# Side-chain edits in a minibinder against sheep interleukin-4

The target was interleukin-4 from sheep (Ovis aries).

Target sequence: HKCDITLEEIIKTLNILTSRKNSCMELPVADVFAAPKNATEKETFCRAGIELRRIYRSHMCLNKFLGGLDRNLSSLASKTCSVNEAKTSTSTLRDLLERLKTIMREKYSKC

Starting minibinder sequence: SFGFTEEELEELEEFVRFAARELGLSPRRTRRFRAIVRLAMDGDPEEVEDEDAREAAEEGASFEEFGLSEEEANRYRREFNRAYARR

A model of the two together, with the target as the first chain:
């Protein structure tokens, strides 16, 4: 299967977001990559989407780009995912986006 | 894409109306408030398509013109989101 245009758009959006100096990039988010270790990639993307939506619904924080990212990421995510994790690990929005960028670039390279 | 959808722009306009009513803003001050909201949501003065938002950015405008800290302005966003979600 050829690389999805959606993947290219996600990477472009992530590059834009991670290059910004906005203070909202330091907002705390759940570390969706910390656990569970057996989570599928689609479940991880679903959890990332939950954190993105929480941010742009509660803050005026680059909503144009976060909304666009959410919409594109949703096409790669599971429809539902568990949100009752016992983990209290947090990171920043910037860290979450950088981790997503790494993952998406790796996926793109395998095309 | 990273452009606003038509639905998102309608939501932004509804948010502006909500906040303007709560703050008691005149039509002229509402236009200014909208520009600052637009700038916060677009995030890049060089790429913002809205002329009022670009002008606000050039003038260094912020929600402080309305007596609001960034956190206070975001509280209006959260209140709106709760009300909007129940529609």
């Amino acid at each position: 299967h050829k690389c999805d245009i959606t993947l290219e758009e996600i990477i472009k959006t992530l590059n834009i977001l991670t290059s910004r100096k906005n203070s909202c990039m330091e907002l705390p988010v759940a570390d969706v990559f910390a656990a569970p270790k057996n989570a599928t990639e689609k479940e991880t993307f679903c959890r990332a989407g939950i954190e993105l939506r929480r941010i742009y619904r509660s803050h005026m924080c680059l909503n144009k780009f976060l909304g666009g990212l959410d919409r594109n990421l949703s096409s790669l995510a599971s429809k539902t995912c568990s949100v009752n994790e016992a983990k209290t690990s947090t990171s920043t929005l910037r860290d979450l986006l950088e981790r997503l960028k790494t993952i998406m670039r790796e996926k793109y390279s395998k095309c | 894409s990273f452009g606003f959808t038509e639905e998102e722009l309608e939501e932004l306009e509804e948010f502006v109306r909500f906040a303007a009513r709560e703050l008691g803003l005149s039509p002229r001050r509402t236009r200014r408030f909208r520009a600052i909201v637009r700038l916060a949501m677009d995030g890049d003065p060089e790429e913002v398509e809205d002329e009022d938002a670009r002008e606000a950015a050039e003038e260094g405008a912020s929600f402080e013109e309305f007596g609001l800290s960034e956190e206070e302005a975001n509280r209006y966003r959260r209140e709106f989101n709760r009300a909007y979600a129940r529609r």

All structures and outcomes described here were computed, and none was measured in an experiment.

(1) The edit N74Y replaced an asparagine in the binder's helix 4 that lay against the target's His59 and hydrogen-bonded to its Met60 backbone. Given this edit, the variant was expected to fall short of the starting design in binding. Tyr74 touched both residues but made no such bond, suggesting that ring contact was a poor substitute.

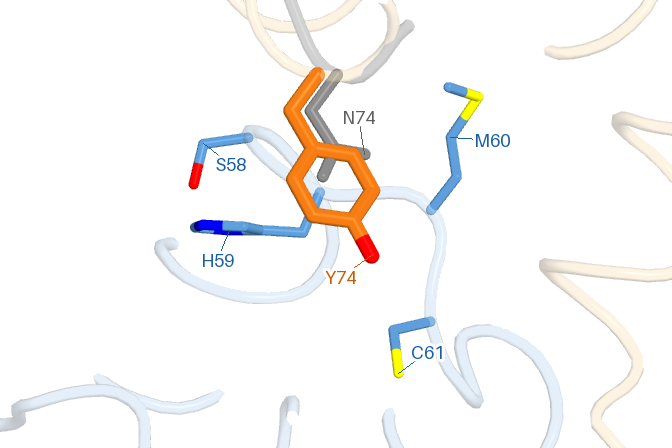
N74Y, with the old side chain in gray, the new one in orange, and target Ser58, His59, Met60 and Cys61 in blue. Dashes in these pictures mark polar contacts in a single prediction; the discussion ignores those that don't recur across predictions.

(2) In G3A+M41Q+Y84R, the loop glycine had bonded through its backbone to target Arg71, while binder Tyr84 had no lasting contact. Met41, in binder helix 2, had rested against target Met60 and Asn63 and formed backbone hydrogen bonds with Asn63 and Lys64. The prediction was slightly reduced binding. Gln41 kept the methionine's contacts and Arg84 stayed free, but Ala3 lost the Arg71 bond, one possible cause of the decline.

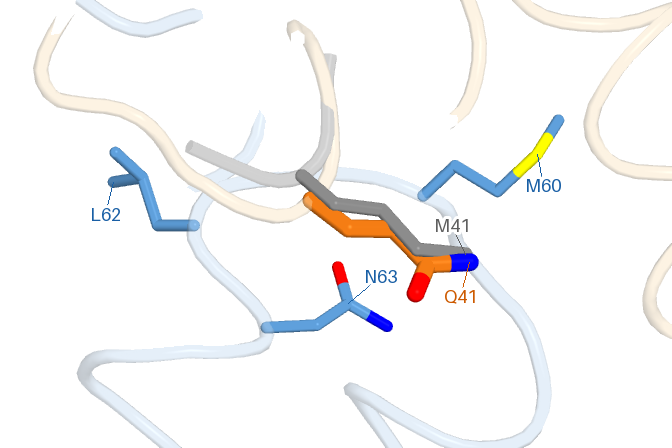
M41Q beside target Met60, Leu62 and Asn63.

(3) G43Y enlarged a loop glycine that only grazed target Arg20 and Leu62. The modelled complex was less tight than that of the starting design. Tyr43 found no stable partner, and binder Ala40 and Met41 lost backbone bonds to target Leu62 and Asn63, respectively. Glycine may have allowed a turn that kept the end of helix 2 seated.

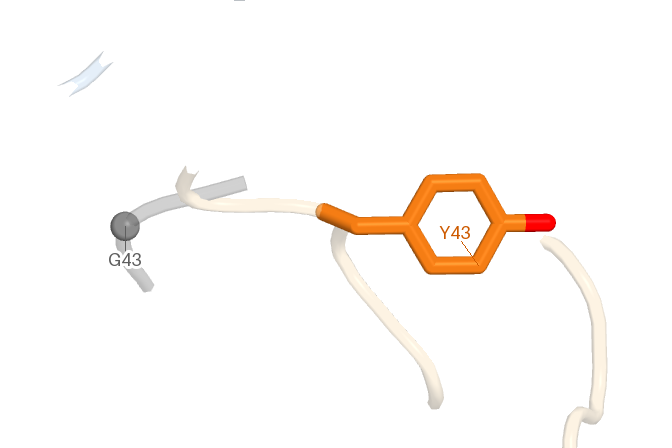
G43Y, with the old binder laid onto the new pose and no target residue near enough to draw.

(4) S1E changed the binder's first residue, whose backbone bonded to target Glu9. With it in place, the binder was predicted to underperform the starting design slightly. The Glu1 backbone bonded instead to target Arg71 and Asn72, perhaps because the new negative charge was repelled by Glu9.

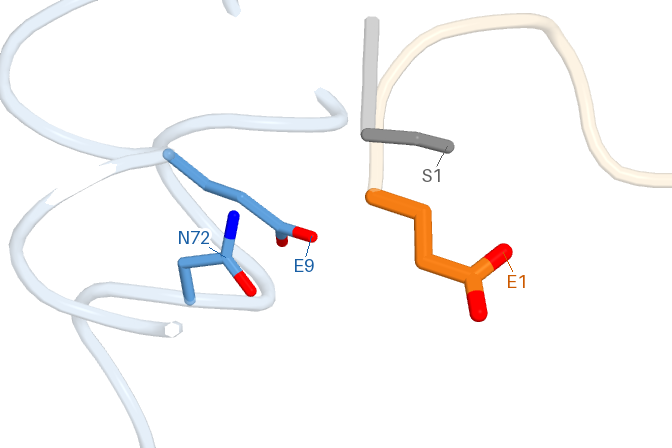
S1E beside target Glu9 and Asn72.

(5) F2I altered an N-terminal loop residue nestled against target Lys12, Ile16 and Phe65. The predicted outcome was a slight gain of affinity, making this the best design so far. Ile2 still touched Lys12 and Phe65 but no longer reached Ile16. A smaller hydrophobic side chain apparently sufficed, although the contacts did not explain the gain.

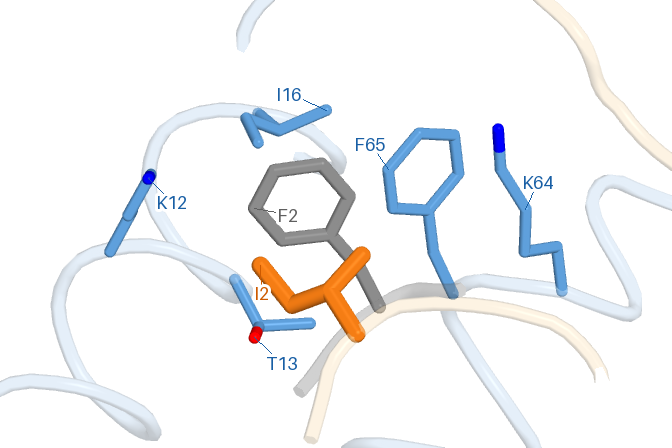
F2I among target Lys12, Thr13, Ile16, Lys64 and Phe65.

(6) S1Y+G43V+N74H was built on the F2I design. There the Ser1 backbone bonded to target Glu9 and Arg71, the glycine skimmed target Arg20 and Leu62, and the asparagine engaged target His59 and Met60. The variant was expected to bind less well than the best design so far. Yet Tyr1 and His74 kept the existing hydrogen bonds, and Val43 settled against target Ile16, Arg20, Leu62 and Phe65. These richer contacts left the loss unexplained.

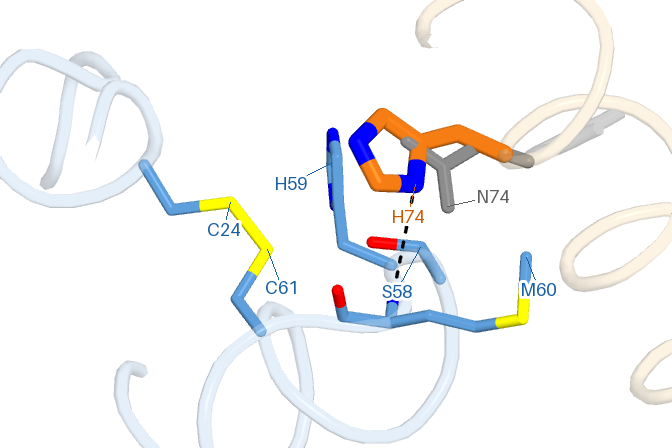
N74H near target Cys24, Ser58, His59, Met60 and Cys61.

(7) T5D replaced a loop threonine that leaned on target Arg71. The edit was predicted to reduce binding. Asp5 hardly reached the arginine and formed no salt bridge, so the threonine's close fit probably mattered more than a complementary charge.

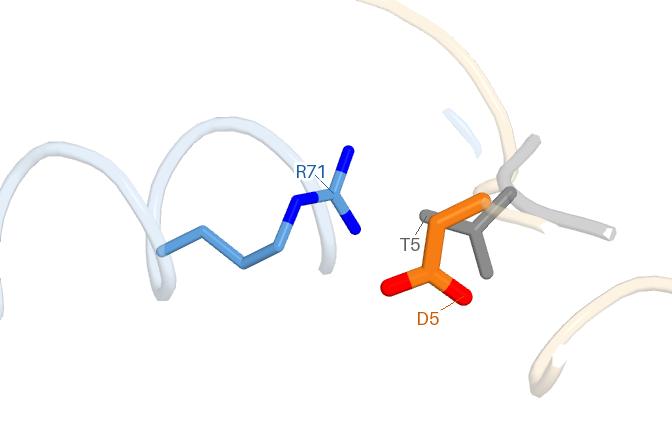
T5D beside target Arg71.

(8) M41W+N74H+R77Y changed three binder residues around target Met60. Among them, Arg77 in helix 4 had lain along target Ser58, His59 and Met60 and bonded to the Tyr56 backbone. The computed complex was weaker than that of the best design so far. All three positions kept their contacts, and Tyr77 added target Arg57 and Asn63. However, binder Ile2 left target Phe65, and bonds to target Arg71 and Arg20 disappeared, hinting that the combined bulk disturbed other parts of the interface.

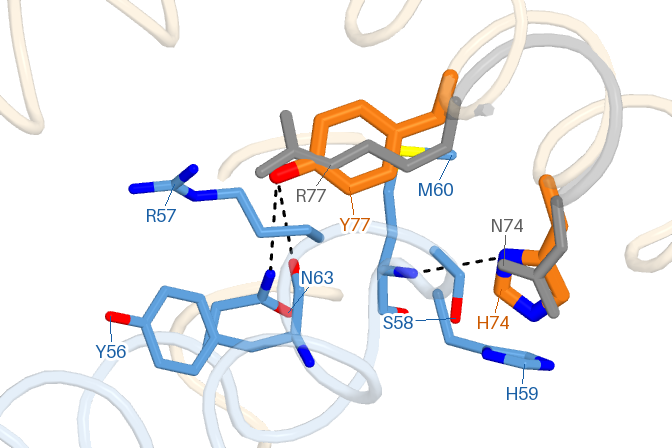
R77Y and N74H with target Tyr56, Arg57, Ser58, His59, Met60 and Asn63.

(9) E6D+D50S+R77W replaced the same arginine, which lay along the target's Tyr56 to Met60 stretch, together with helix 1 and loop residues lacking stable target contacts. With these edits, the binder was predicted to outperform the best design so far by a large margin, and all were carried forward. Trp77 preserved the arginine's contacts and also covered target Arg57, while binder Asp42 gained a salt bridge to target Lys64. Asp6 and Ser50 remained uninvolved. The broad indole ring, which can also donate a hydrogen bond, was a plausible contributor, but no variant isolated it, and similar contacts had appeared in variant 8.

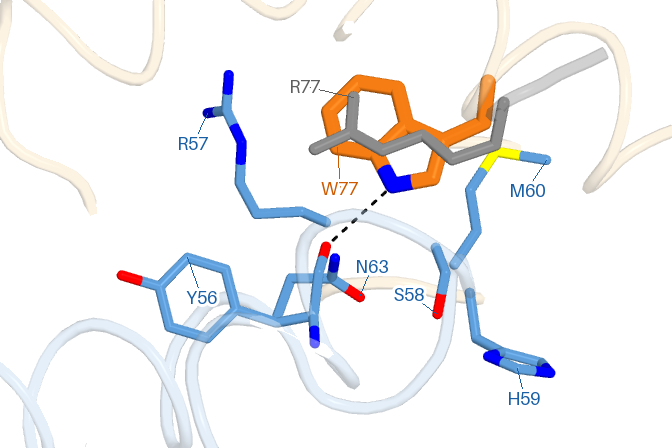
R77W with target Tyr56, Arg57, Ser58, His59, Met60 and Asn63.

(10) G3S+L12Q+D42E altered the glycine bonded to target Arg71, a helix 1 leucine outside the interface, and a helix 2 aspartate paired with target Lys64. A gain of affinity was predicted, and the variant became the best design so far. Ser3 and Glu42 kept their predecessors' bonds, and Gln12 stayed clear. Binder Glu49 gained a salt bridge to target Lys64, while binder Ile2 traded target Lys12 for Lys64 and Gly68. Better enclosure of Lys64 may have helped, though no single edit could be credited.

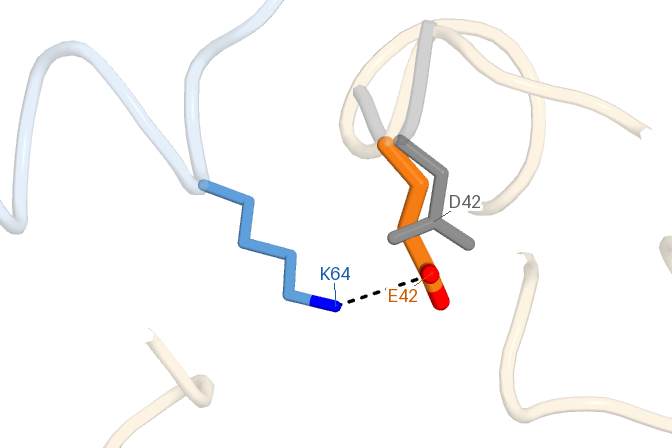
D42E beside target Lys64.

(11) In E11Q+F18Y+N81Y, binder Glu11 in helix 1 had formed a salt bridge with target Arg57, and binder Asn81 in helix 4 had hydrogen-bonded to the same residue. The phenylalanine had no regular partner. The variant was expected to roughly equal the best design so far and was not retained. Gln11 and Tyr18 made no lasting contact, whereas Tyr81 both lay against Arg57 and bonded to it, possibly offsetting the lost salt bridge.

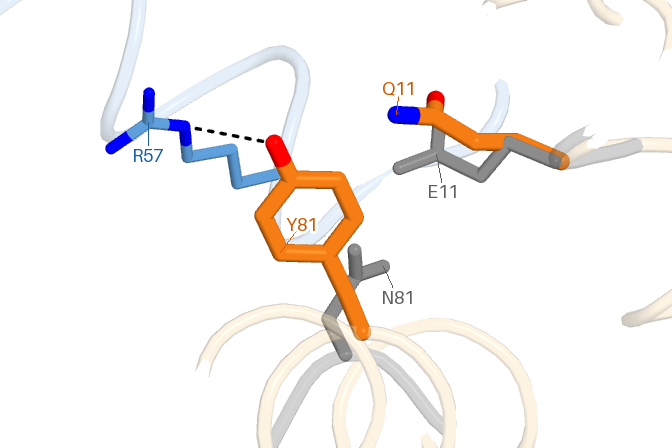
N81Y and E11Q around target Arg57.

(12) T5Y+N74Y+W77L replaced the threonine touching target Arg71 and two helix 4 residues that between them bonded to the target backbone at Tyr56, Arg57 and Met60. The prediction was reduced binding. Those backbone bonds vanished and the binder shifted, with Tyr5 occupying the target surface at Lys64, Phe65 and Gly68 that binder Ile2 had held. Leucine's side chain cannot donate a hydrogen bond, which may have loosened helix 4, although N74Y had also been unfavorable alone.

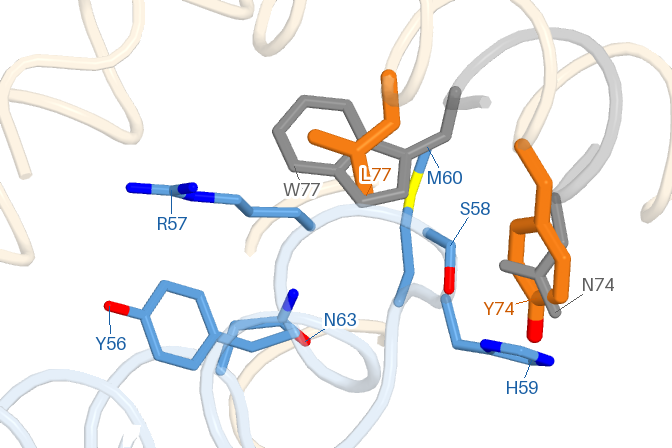
W77L and N74Y with target Tyr56, Arg57, Ser58, His59, Met60 and Asn63.

(13) M41E+E42A+W77Y changed the methionine and tryptophan that touched target Met60 and the glutamate paired with target Lys64. The modelled complex was far less tight than that of the best design so far. Glu41 lost Met60, Ala42 could not form the salt bridge, and Tyr77 lost target Ser58 and the backbone bond to Arg57. Putting charge by a hydrophobic group while removing it beside a lysine probably contributed.

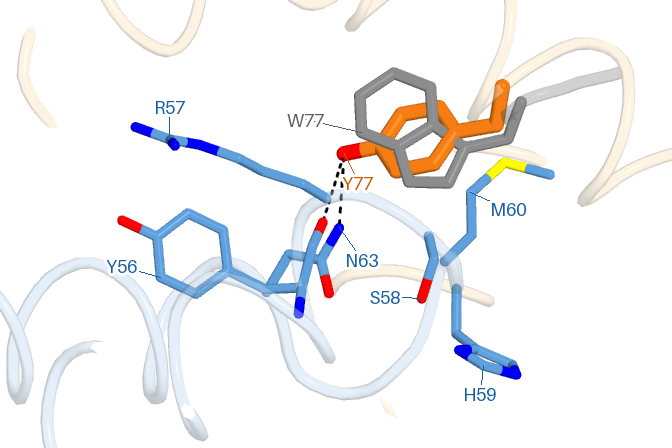
W77Y with target Tyr56, Arg57, Ser58, His59, Met60 and Asn63.

(14) T5Y+A73W+R78N edited the threonine against target Arg71 and, in helix 4, an alanine just brushing target Met60 and an arginine bonded to the target's Ser58 backbone. With these edits, the binder was predicted to underperform the best design so far severely. Tyr5 bonded to Arg71, Trp73 gained no real contact, and Asn78 touched Ser58 without bonding. Binder Ser3 lost its bond to target Arg71, and the hold on target Arg57 thinned. These polar losses may together have caused the decline.

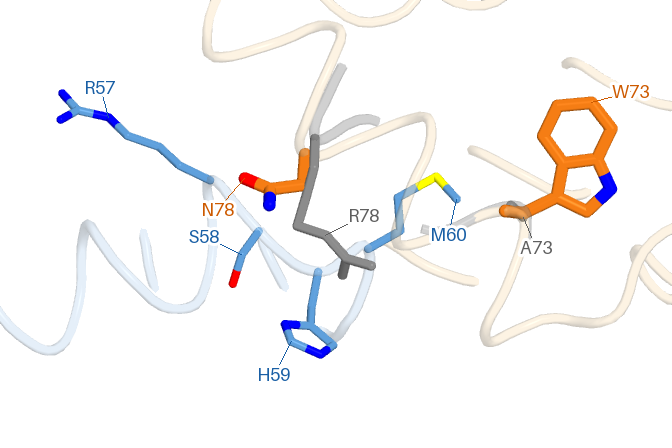
R78N and A73W near target Arg57, Ser58, His59 and Met60.

(15) M41F+P45A+R86A replaced the methionine against target Met60 and Asn63, plus two loop residues without persistent contacts. Predicted affinity was essentially unchanged, and the edits were not kept. Phe41 reproduced the methionine's contacts, suggesting that a nonpolar ring was tolerated, at least in this combination.

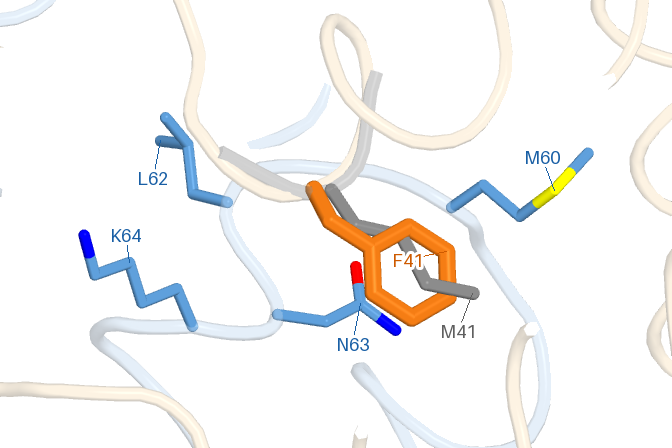
M41F beside target Met60, Leu62, Asn63 and Lys64.

(16) F15V shortened a helix 1 residue that pressed against target Met60. Given this edit, the variant was expected to fall short of the best design so far. Val15 no longer reached the target, which probably left the hydrophobic pocket around Met60 incomplete. Polar bonds from binder Glu11 and Asn81 to target Arg57 were also lost.

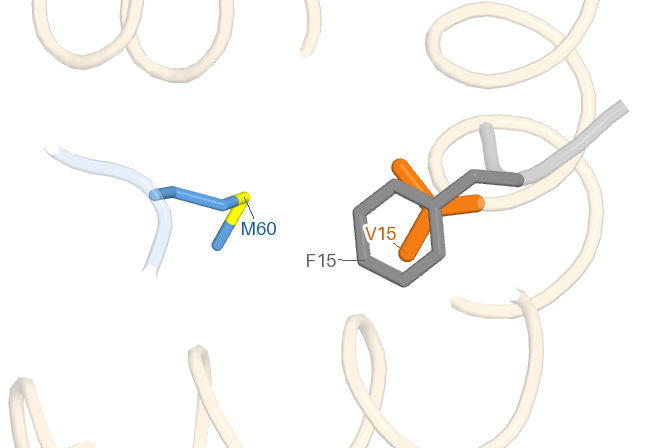
F15V beside target Met60.

(17) M41Y changed only the helix 2 methionine adjoining target Met60 and Asn63. The prediction was weaker binding than for the best design so far. Tyr41 kept the local contacts, but bonds to target Arg57 and Arg71 were lost elsewhere. Since phenylalanine had been tolerated in variant 15, the added hydroxyl may have fitted poorly and nudged the binder.

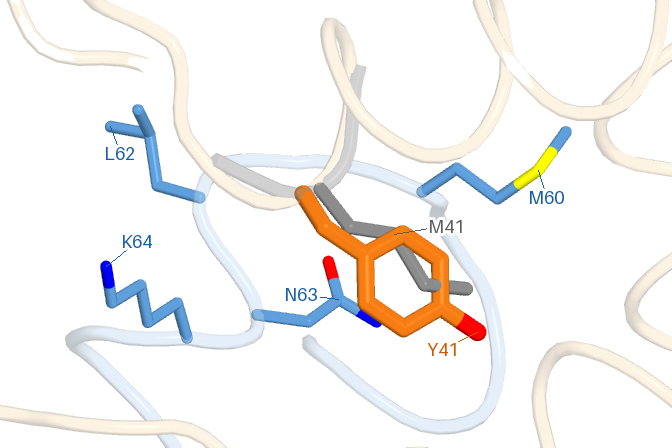
M41Y beside target Met60, Leu62, Asn63 and Lys64.

(18) A40D+M41D+F63L altered two helix 2 residues and a loop phenylalanine, all touching target Met60. The first two also paired with the target backbone from Leu62 to Lys64. The computed complex was far weaker than that of the best design so far. None of the new residues held Met60 closely, and of that backbone pairing only the Lys64 bond survived. Adjacent carboxylates and a smaller hydrophobic side chain likely dismantled the pocket.

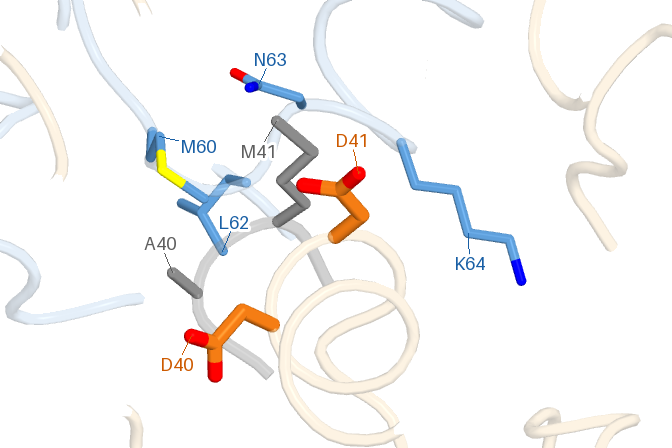
M41D and A40D with target Met60, Leu62, Asn63 and Lys64.

The best design overall was variant 10, which carried F2I+G3S+E6D+L12Q+D42E+D50S+R77W. It was predicted to bind far better than the starting design, and its interface was modelled with confidence.

Final sequence: SISFTDEELEEQEEFVRFAARELGLSPRRTRRFRAIVRLAMEGDPEEVESEDAREAAEEGASFEEFGLSEEEANRYWREFNRAYARR

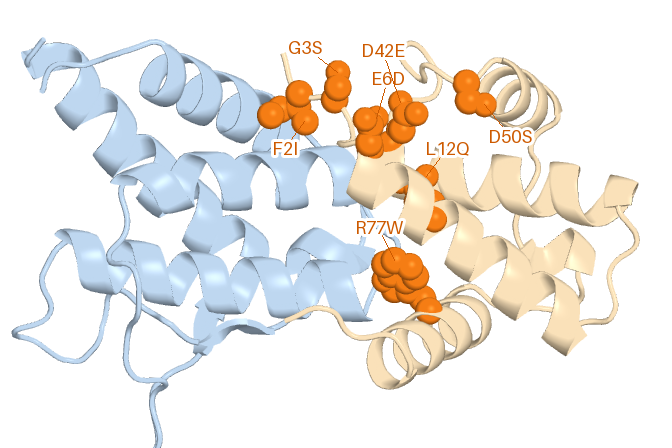
The final complex, with the target in pale blue, the binder in pale orange, and side chains that differ from the start as orange spheres.

Taken together, the predictions favored a hydrophobic pocket for target Met60, formed by binder Phe15, Val37, Ala40, Met41, Phe63 and Trp77. Position 15 did better with phenylalanine than with the smaller valine, and position 41 suited methionine or, in one combination, phenylalanine. Beside this pocket, the backbone of binder residues 40 and 41 paired with target Leu62 to Lys64. In helix 4, the favored side chains were Asn74, Trp77, Arg78 and Asn81, all able to donate hydrogen bonds to the target backbone between Tyr56 and Met60.

Around this core, the best-predicted design met the target's basic residues with acidic ones: binder Glu8 with Arg71, Glu11 with Arg57, Asp44 with Arg20, and Glu42 and Glu49 with Lys64. In the binder's loops, the predictions preferred isoleucine at 2, threonine at 5 and glycine at 43. They disfavored tyrosine at 41, 43 or 74, aspartate at 5 and, slightly, glutamate at 1. The largest predicted losses came from combined edits that brought acidic side chains into the Met60 pocket or stripped polar bonds from helix 4 and elsewhere.